# Side-chain choices in a minibinder against a YkuD domain-containing protein

The target was a YkuD domain-containing protein from Bacteriovoracales, possibly just one domain of it. The site was rich in lysine and combined a partly hydrophobic strand surface with a tryptophan-bearing loop. All structures and binding effects described here were inferred by computation, not observed in experiments.

Target sequence: MKRRNFIFTTLFSLFTYKAMAHSIMRLKKTNTGNLLITSDNDTCIILKSGMTYELPIKPKEIHSVIHFRVRKTKWGKSPIINPHNKKIANKNGLFIVEEKVDLNYSRNFSMQYINDDMGWIVV

Starting binder, 72 residues: SPLDLEALFEVINEYSDLEPENSAAYDAILDELERMYDAGASDEEKKAYVRSAVAQFDVPEESKAAILAHLQ

Modelled complex:
């Protein structure tokens, strides 16, 4: 069932028409060329091949939540998520978004910040 | 000169992220390039398509220039 995909596509279309400036505020190019995610209040980000996305530097304990969907292309390197000095899934360093070629549900996932000890958990 | 399709996709993806109001236009270029590749189009045909598509879009000139730099 594609209930989640339908809702996300509808919401994305609405945000495109109403939120030109707001979408710029959600992703900001840094001086290294990476894309900083500037909103973490149930924000939806489409991850694209060849891009590196930076998580918010000062996440809020239990309240910072970001939802991800991968836009697959034939070419390009896997998207990368950089948590800076925080953990993702109990690991330090860059999170490489694995490309899935089967019907498992790993194309959609979310991250929630818990605290400095646990960092971001993947749900 | 040969077309670096991977680098071209990456620059177009960057602008699609940075210009969400233009994302449909940028994504259409990527979709057509995939179709052209699957159909066996030459590098020259793909470059000509991208030049024509970018020229028609009402997007910032610096965005056009960045994409066109990959077509030499």

Each variant was built on the running best, initially this starting binder, and compared with it. Substitutions always refer to the binder.

## The contact faces of both helices

E10D/D17Q changed helix 1, where E10 had rested against target G50. Binder D17 had touched target L27 and L35, formed a salt bridge with K48 and hydrogen-bonded to Y53. The pair was predicted to be harmful. No reliable binding pose emerged, and the effect of shortening one acid could not be separated from that of neutralizing the other.

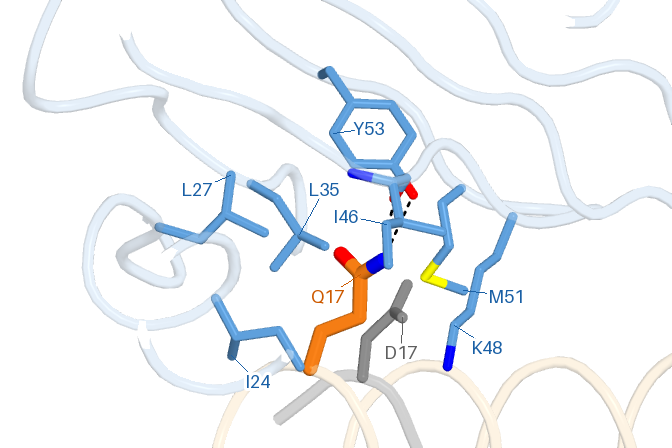
D17Q near target L27, L35, K48 and Y53, with the old side chain gray, the new one orange and target residues blue. Only one of the repeated predictions is pictured each time, with dashes for its possible hydrogen bonds; only those that persist from model to model count as bonds in the text.

L18Q/D27K replaced a leucine lying against target K29 and L35 and an aspartate paired with target R71. This variant was predicted to be deleterious, and its placement was uncertain. Lysine may have repelled the arginine, or glutamine may have suited the nonpolar contact less well.

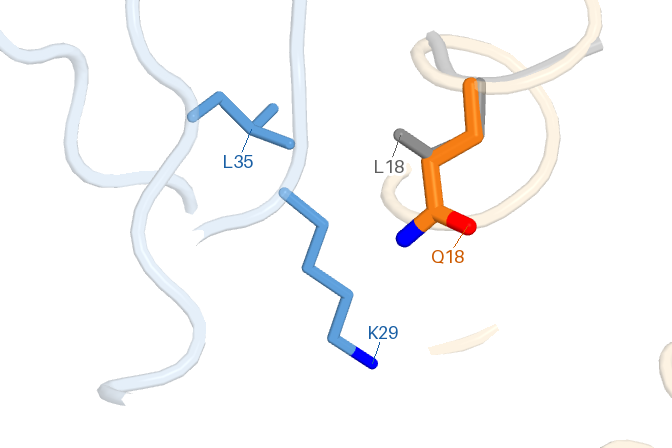
L18Q overlaid on the earlier pose, beside target K29 and L35.

E34K reversed the charge of a helix 2 residue that had contacted target W75 and hydrogen-bonded to the backbone of K74. The predicted effect was very harmful. Without a dependable pose the cause was uncertain, but lysine cannot accept a hydrogen bond as glutamate does, and it probably clashed electrostatically with this basic loop.

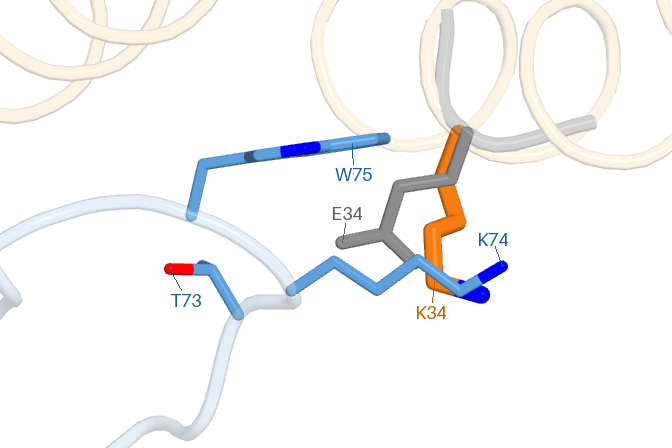
E34K overlaid on the earlier pose, with target T73, K74 and W75.

N13Y/L18I altered an asparagine that had touched target K48 and bonded to the S49 backbone, along with the leucine beside target K29 and L35. Together they were predicted to be strongly deleterious, leaving no convincing complex. Tyrosine may have been too bulky for that polar position, though isoleucine's branching could also have contributed.

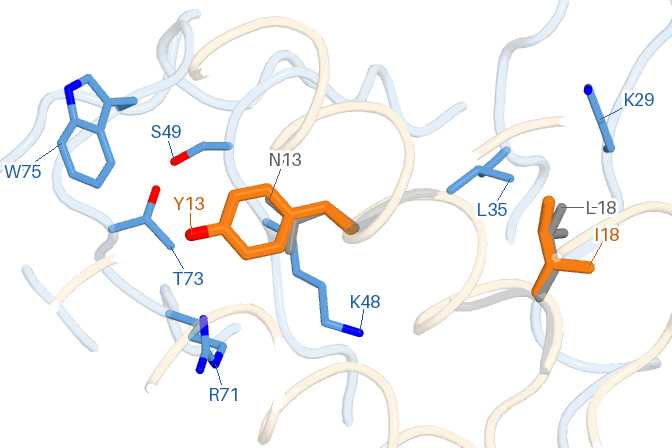
N13Y/L18I overlaid on the earlier pose, among target K29, L35, K48 and S49.

In P20V/D27Q, the original proline had only grazed target I24, while the aspartate had bridged to target R71. The combination was predicted to be very harmful, and the binder could not be placed reliably. Losing the charge pair was one plausible cause, and altering the backbone near the start of helix 2 was another.

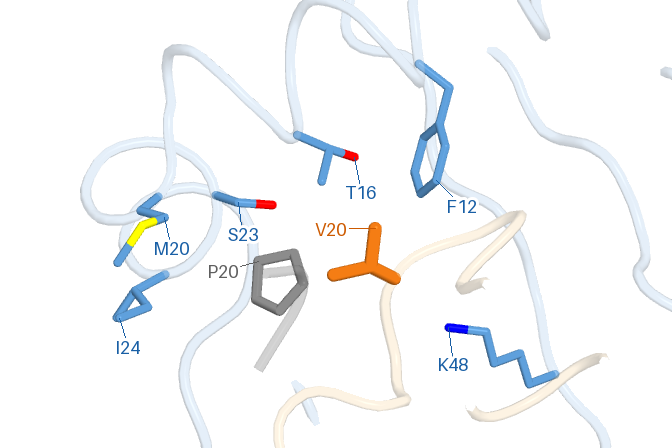
P20V overlaid on the earlier pose, near target M20, S23 and I24.

D17S shortened the residue that had sat against target L27 and L35 and bonded to K48 and Y53. It was predicted to be beneficial and became the running best. Serine made only light contact there, while binder D27 gained a salt bridge to target K48 and binder Y37 settled against target K74. Holding a carboxylate beside leucines may have cost more than its bonds repaid.

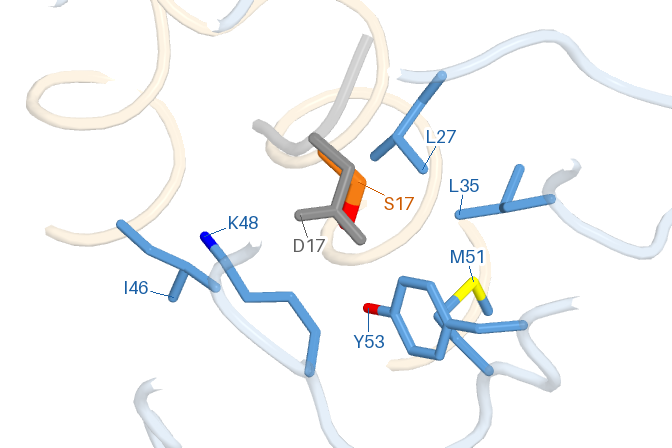
D17S with target L27, L35, K48, M51 and Y53.

## The rim of the interface

On the D17S background, E21K/D38I replaced a glutamate lying against target M20 and I24 and an aspartate paired with target K74. The result was predicted to be strongly deleterious, with no trustworthy pose. Removing acids from both ends of helix 2 may have spoiled its match to the basic surface, but neither substitution was isolated.

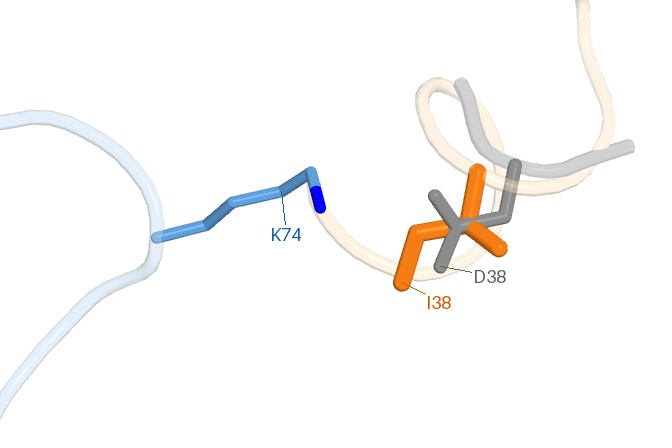
D38I overlaid on the earlier pose, next to target K74.

E21D kept the charge but shortened the side chain that had reached target M20 and I24. It was predicted to be very harmful. Aspartate held no lasting contact with the target, and binder P20 also came away from target I24. Reach therefore seemed to matter here, since charge alone did not preserve the contact.

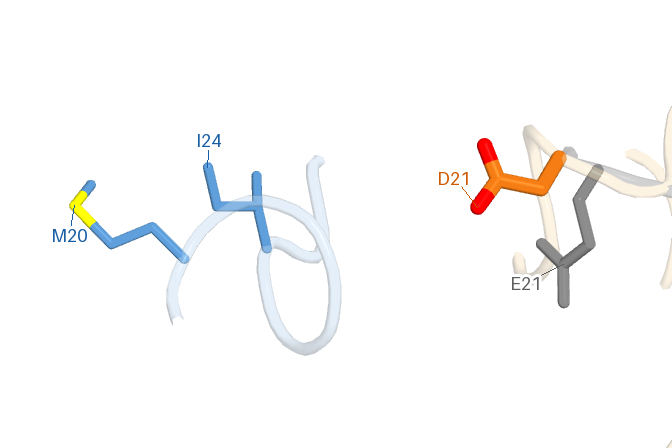
E21D beside target M20 and I24.

E10K reversed the charge of a residue that, in the running best, leaned on target M51. Predicted to be helpful, it was carried forward with D17S. Lysine kept the methionine contact, while binder P20 lost its packing against target I24. These contacts did not explain the gain.

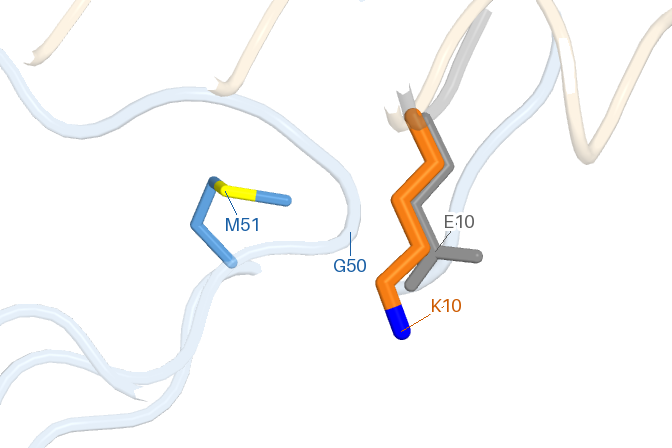
E10K with target G50 and M51.

## Around the target's tryptophan loop

F9M/E34F changed a phenylalanine that had touched target T73 and W75 and a glutamate that had lain against target K74 and bonded to its backbone. The pair was predicted to be highly deleterious and gave no well-defined complex. Phenylalanine could not supply the glutamate's hydrogen bond, a possible cause consistent with E34K, though the methionine's share remained unknown.

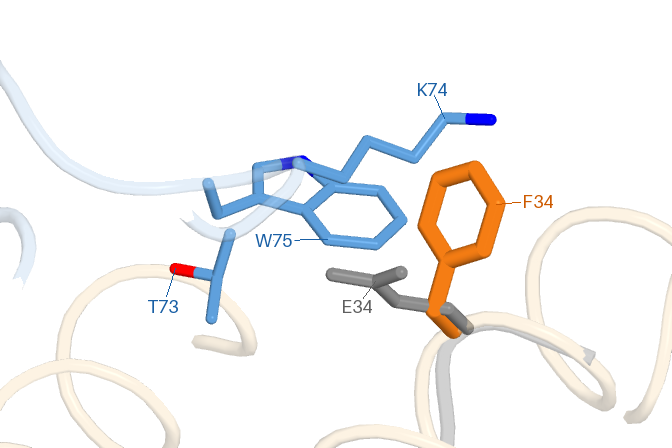
E34F overlaid on the earlier pose, with target T73, K74 and W75.

D38Y put an aromatic ring in place of the acid paired with target K74. Its predicted effect was very harmful. Tyrosine merely brushed target K74 and W75. Binder E6 gained contacts with target W75 and K77, and binder N13 met target M51 as binder K10 left it. Those shifts apparently did not make up for the missing salt bridge.

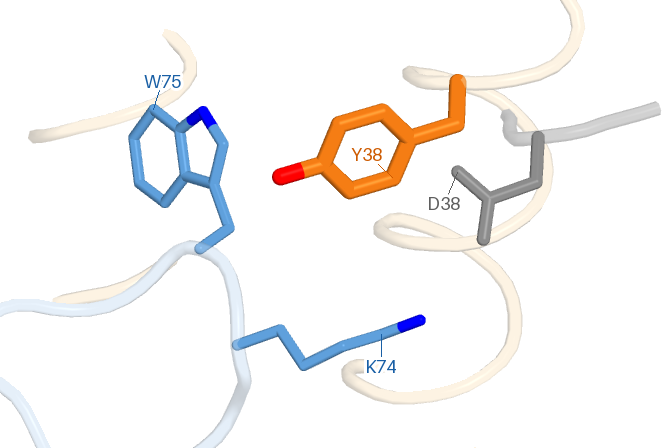
D38Y beside target K74 and W75.

F9E exchanged the ring lying against target T73 and W75 for an acid. This was predicted to be beneficial, and it joined D17S and E10K in the running best. Glutamate retained both contacts and hydrogen-bonded to target S49, T73 and W75, probably satisfying polar groups that phenylalanine could only cover. Target W75 also gained a hydrogen bond with the backbone of binder L5 and packing from binder L33. Binder N13 replaced K10 against target M51, while binder S17 lost a hydrogen bond to target Y53 and binder L18 left target L27.

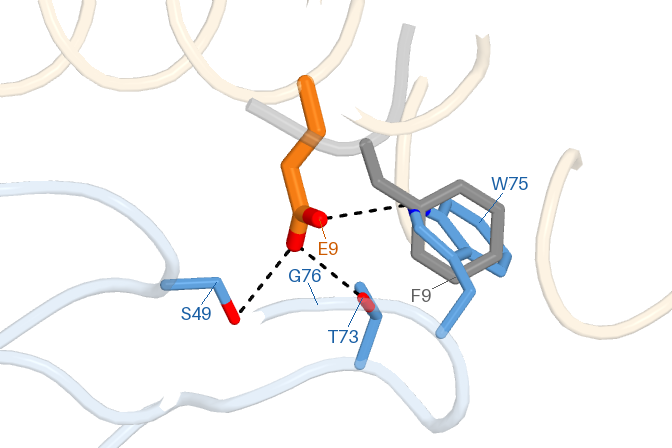
F9E among target S49, T73, W75 and G76.

## The strand surface and the binder's core

N13M replaced the amide that had touched target K48 and M51 and bonded to the S49 backbone. It was predicted to be strongly deleterious. Methionine lay against target K48 and R71 without that hydrogen bond, and binder E34 lost contact with target T73. Together with the earlier tyrosine variant, this suggested a need for a compact polar side chain.

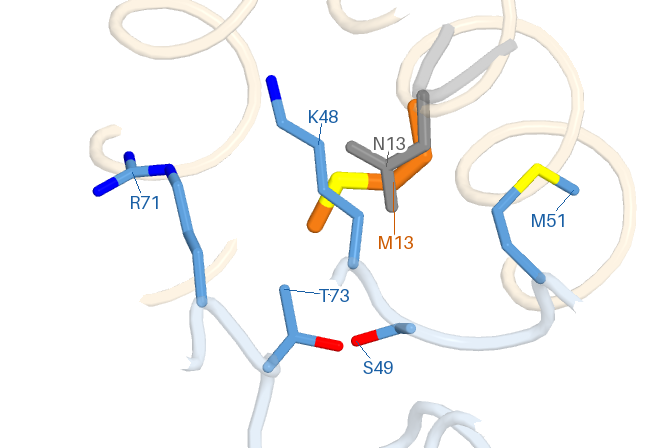
N13M with target K48, S49, M51, R71 and T73.

L18V trimmed the leucine resting on target K29 and L35. The change was predicted to be neutral and was not kept. Valine only skimmed those residues, but binder S17 gained packing against target L35, perhaps offsetting the loss.

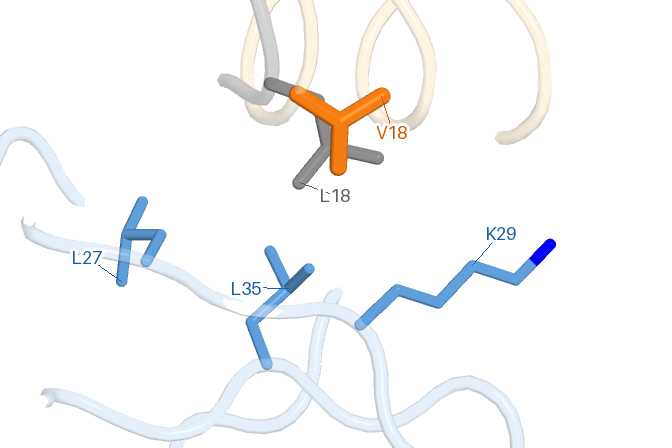
L18V near target L27, K29 and L35.

L30V/L71A shrank two binder leucines: L30 had lightly touched target T73 and W75, and L71, near the C terminus, had made no persistent target contact. The pair was predicted to be helpful and entered the running best. The contacts were essentially unchanged and offered no explanation. The binder's internal packing may have adjusted, but neither substitution could be credited alone.

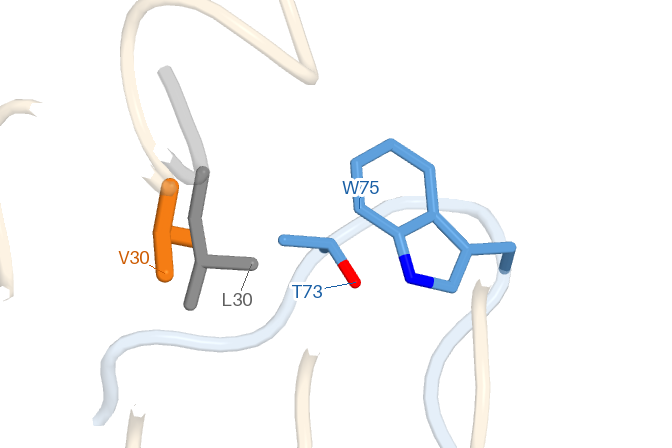
L30V beside target T73 and W75.

S17Q lengthened a side chain that had been just within reach of target L27, L35, K48 and Y53. It was predicted to be harmless, with no clear gain, so serine stayed. Glutamine packed against those residues and hydrogen-bonded to target Y53 and the I46 backbone. Binder E6, K10 and P20 also gained contacts with target W75, G50 and M25, respectively. The cost of ordering a longer side chain may have cancelled these additions. This tolerance cast some suspicion on E10D in the earlier E10D/D17Q pair, although the backgrounds differed.

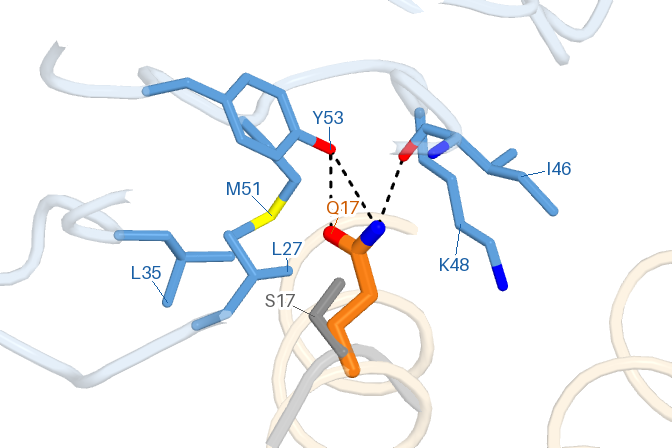
S17Q among target L27, L35, I46, K48 and Y53.

## The interface as a whole

The overall best carried F9E/E10K/D17S/L30V/L71A. It had a confidently modelled interface and was predicted to be far better than the starting binder.

Its sequence: SPLDLEALEKVINEYSSLEPENSAAYDAIVDELERMYDAGASDEEKKAYVRSAVAQFDVPEESKAAILAHAQ

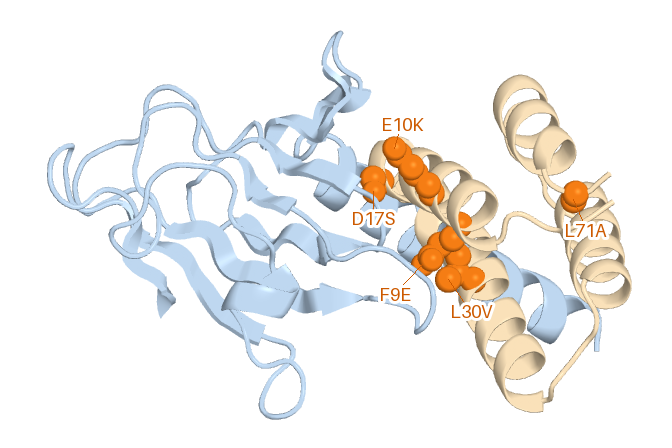
The final complex, with the target pale blue, the binder pale orange and side chains that differ from the start as orange spheres.

The predictions favored a binder that surrounded target W75 with L5, L33, E34 and Y37 and placed acids opposite the target's basic residues. Binder E6 paired with target K77, E14 with target K29, D27 with target K48 and R71, D31 with target R71, and D38 with target K74. On helix 1, glutamate at 9 and asparagine at 13 supplied hydrogen bonds to the target's loops, while S16 bonded to target K48. Binder position 17 did well with an uncharged polar residue, 18 accepted leucine or valine, and 10 preferred lysine to glutamate. Smaller residues at 30 and 71 were favored as a pair.

The predictions argued most directly against shortening binder E21, reversing the charge of E34, or trading the polar interactions of N13 and D38 for larger, more hydrophobic side chains. Replacing binder D27 also looked risky, though it was only ever changed alongside another residue.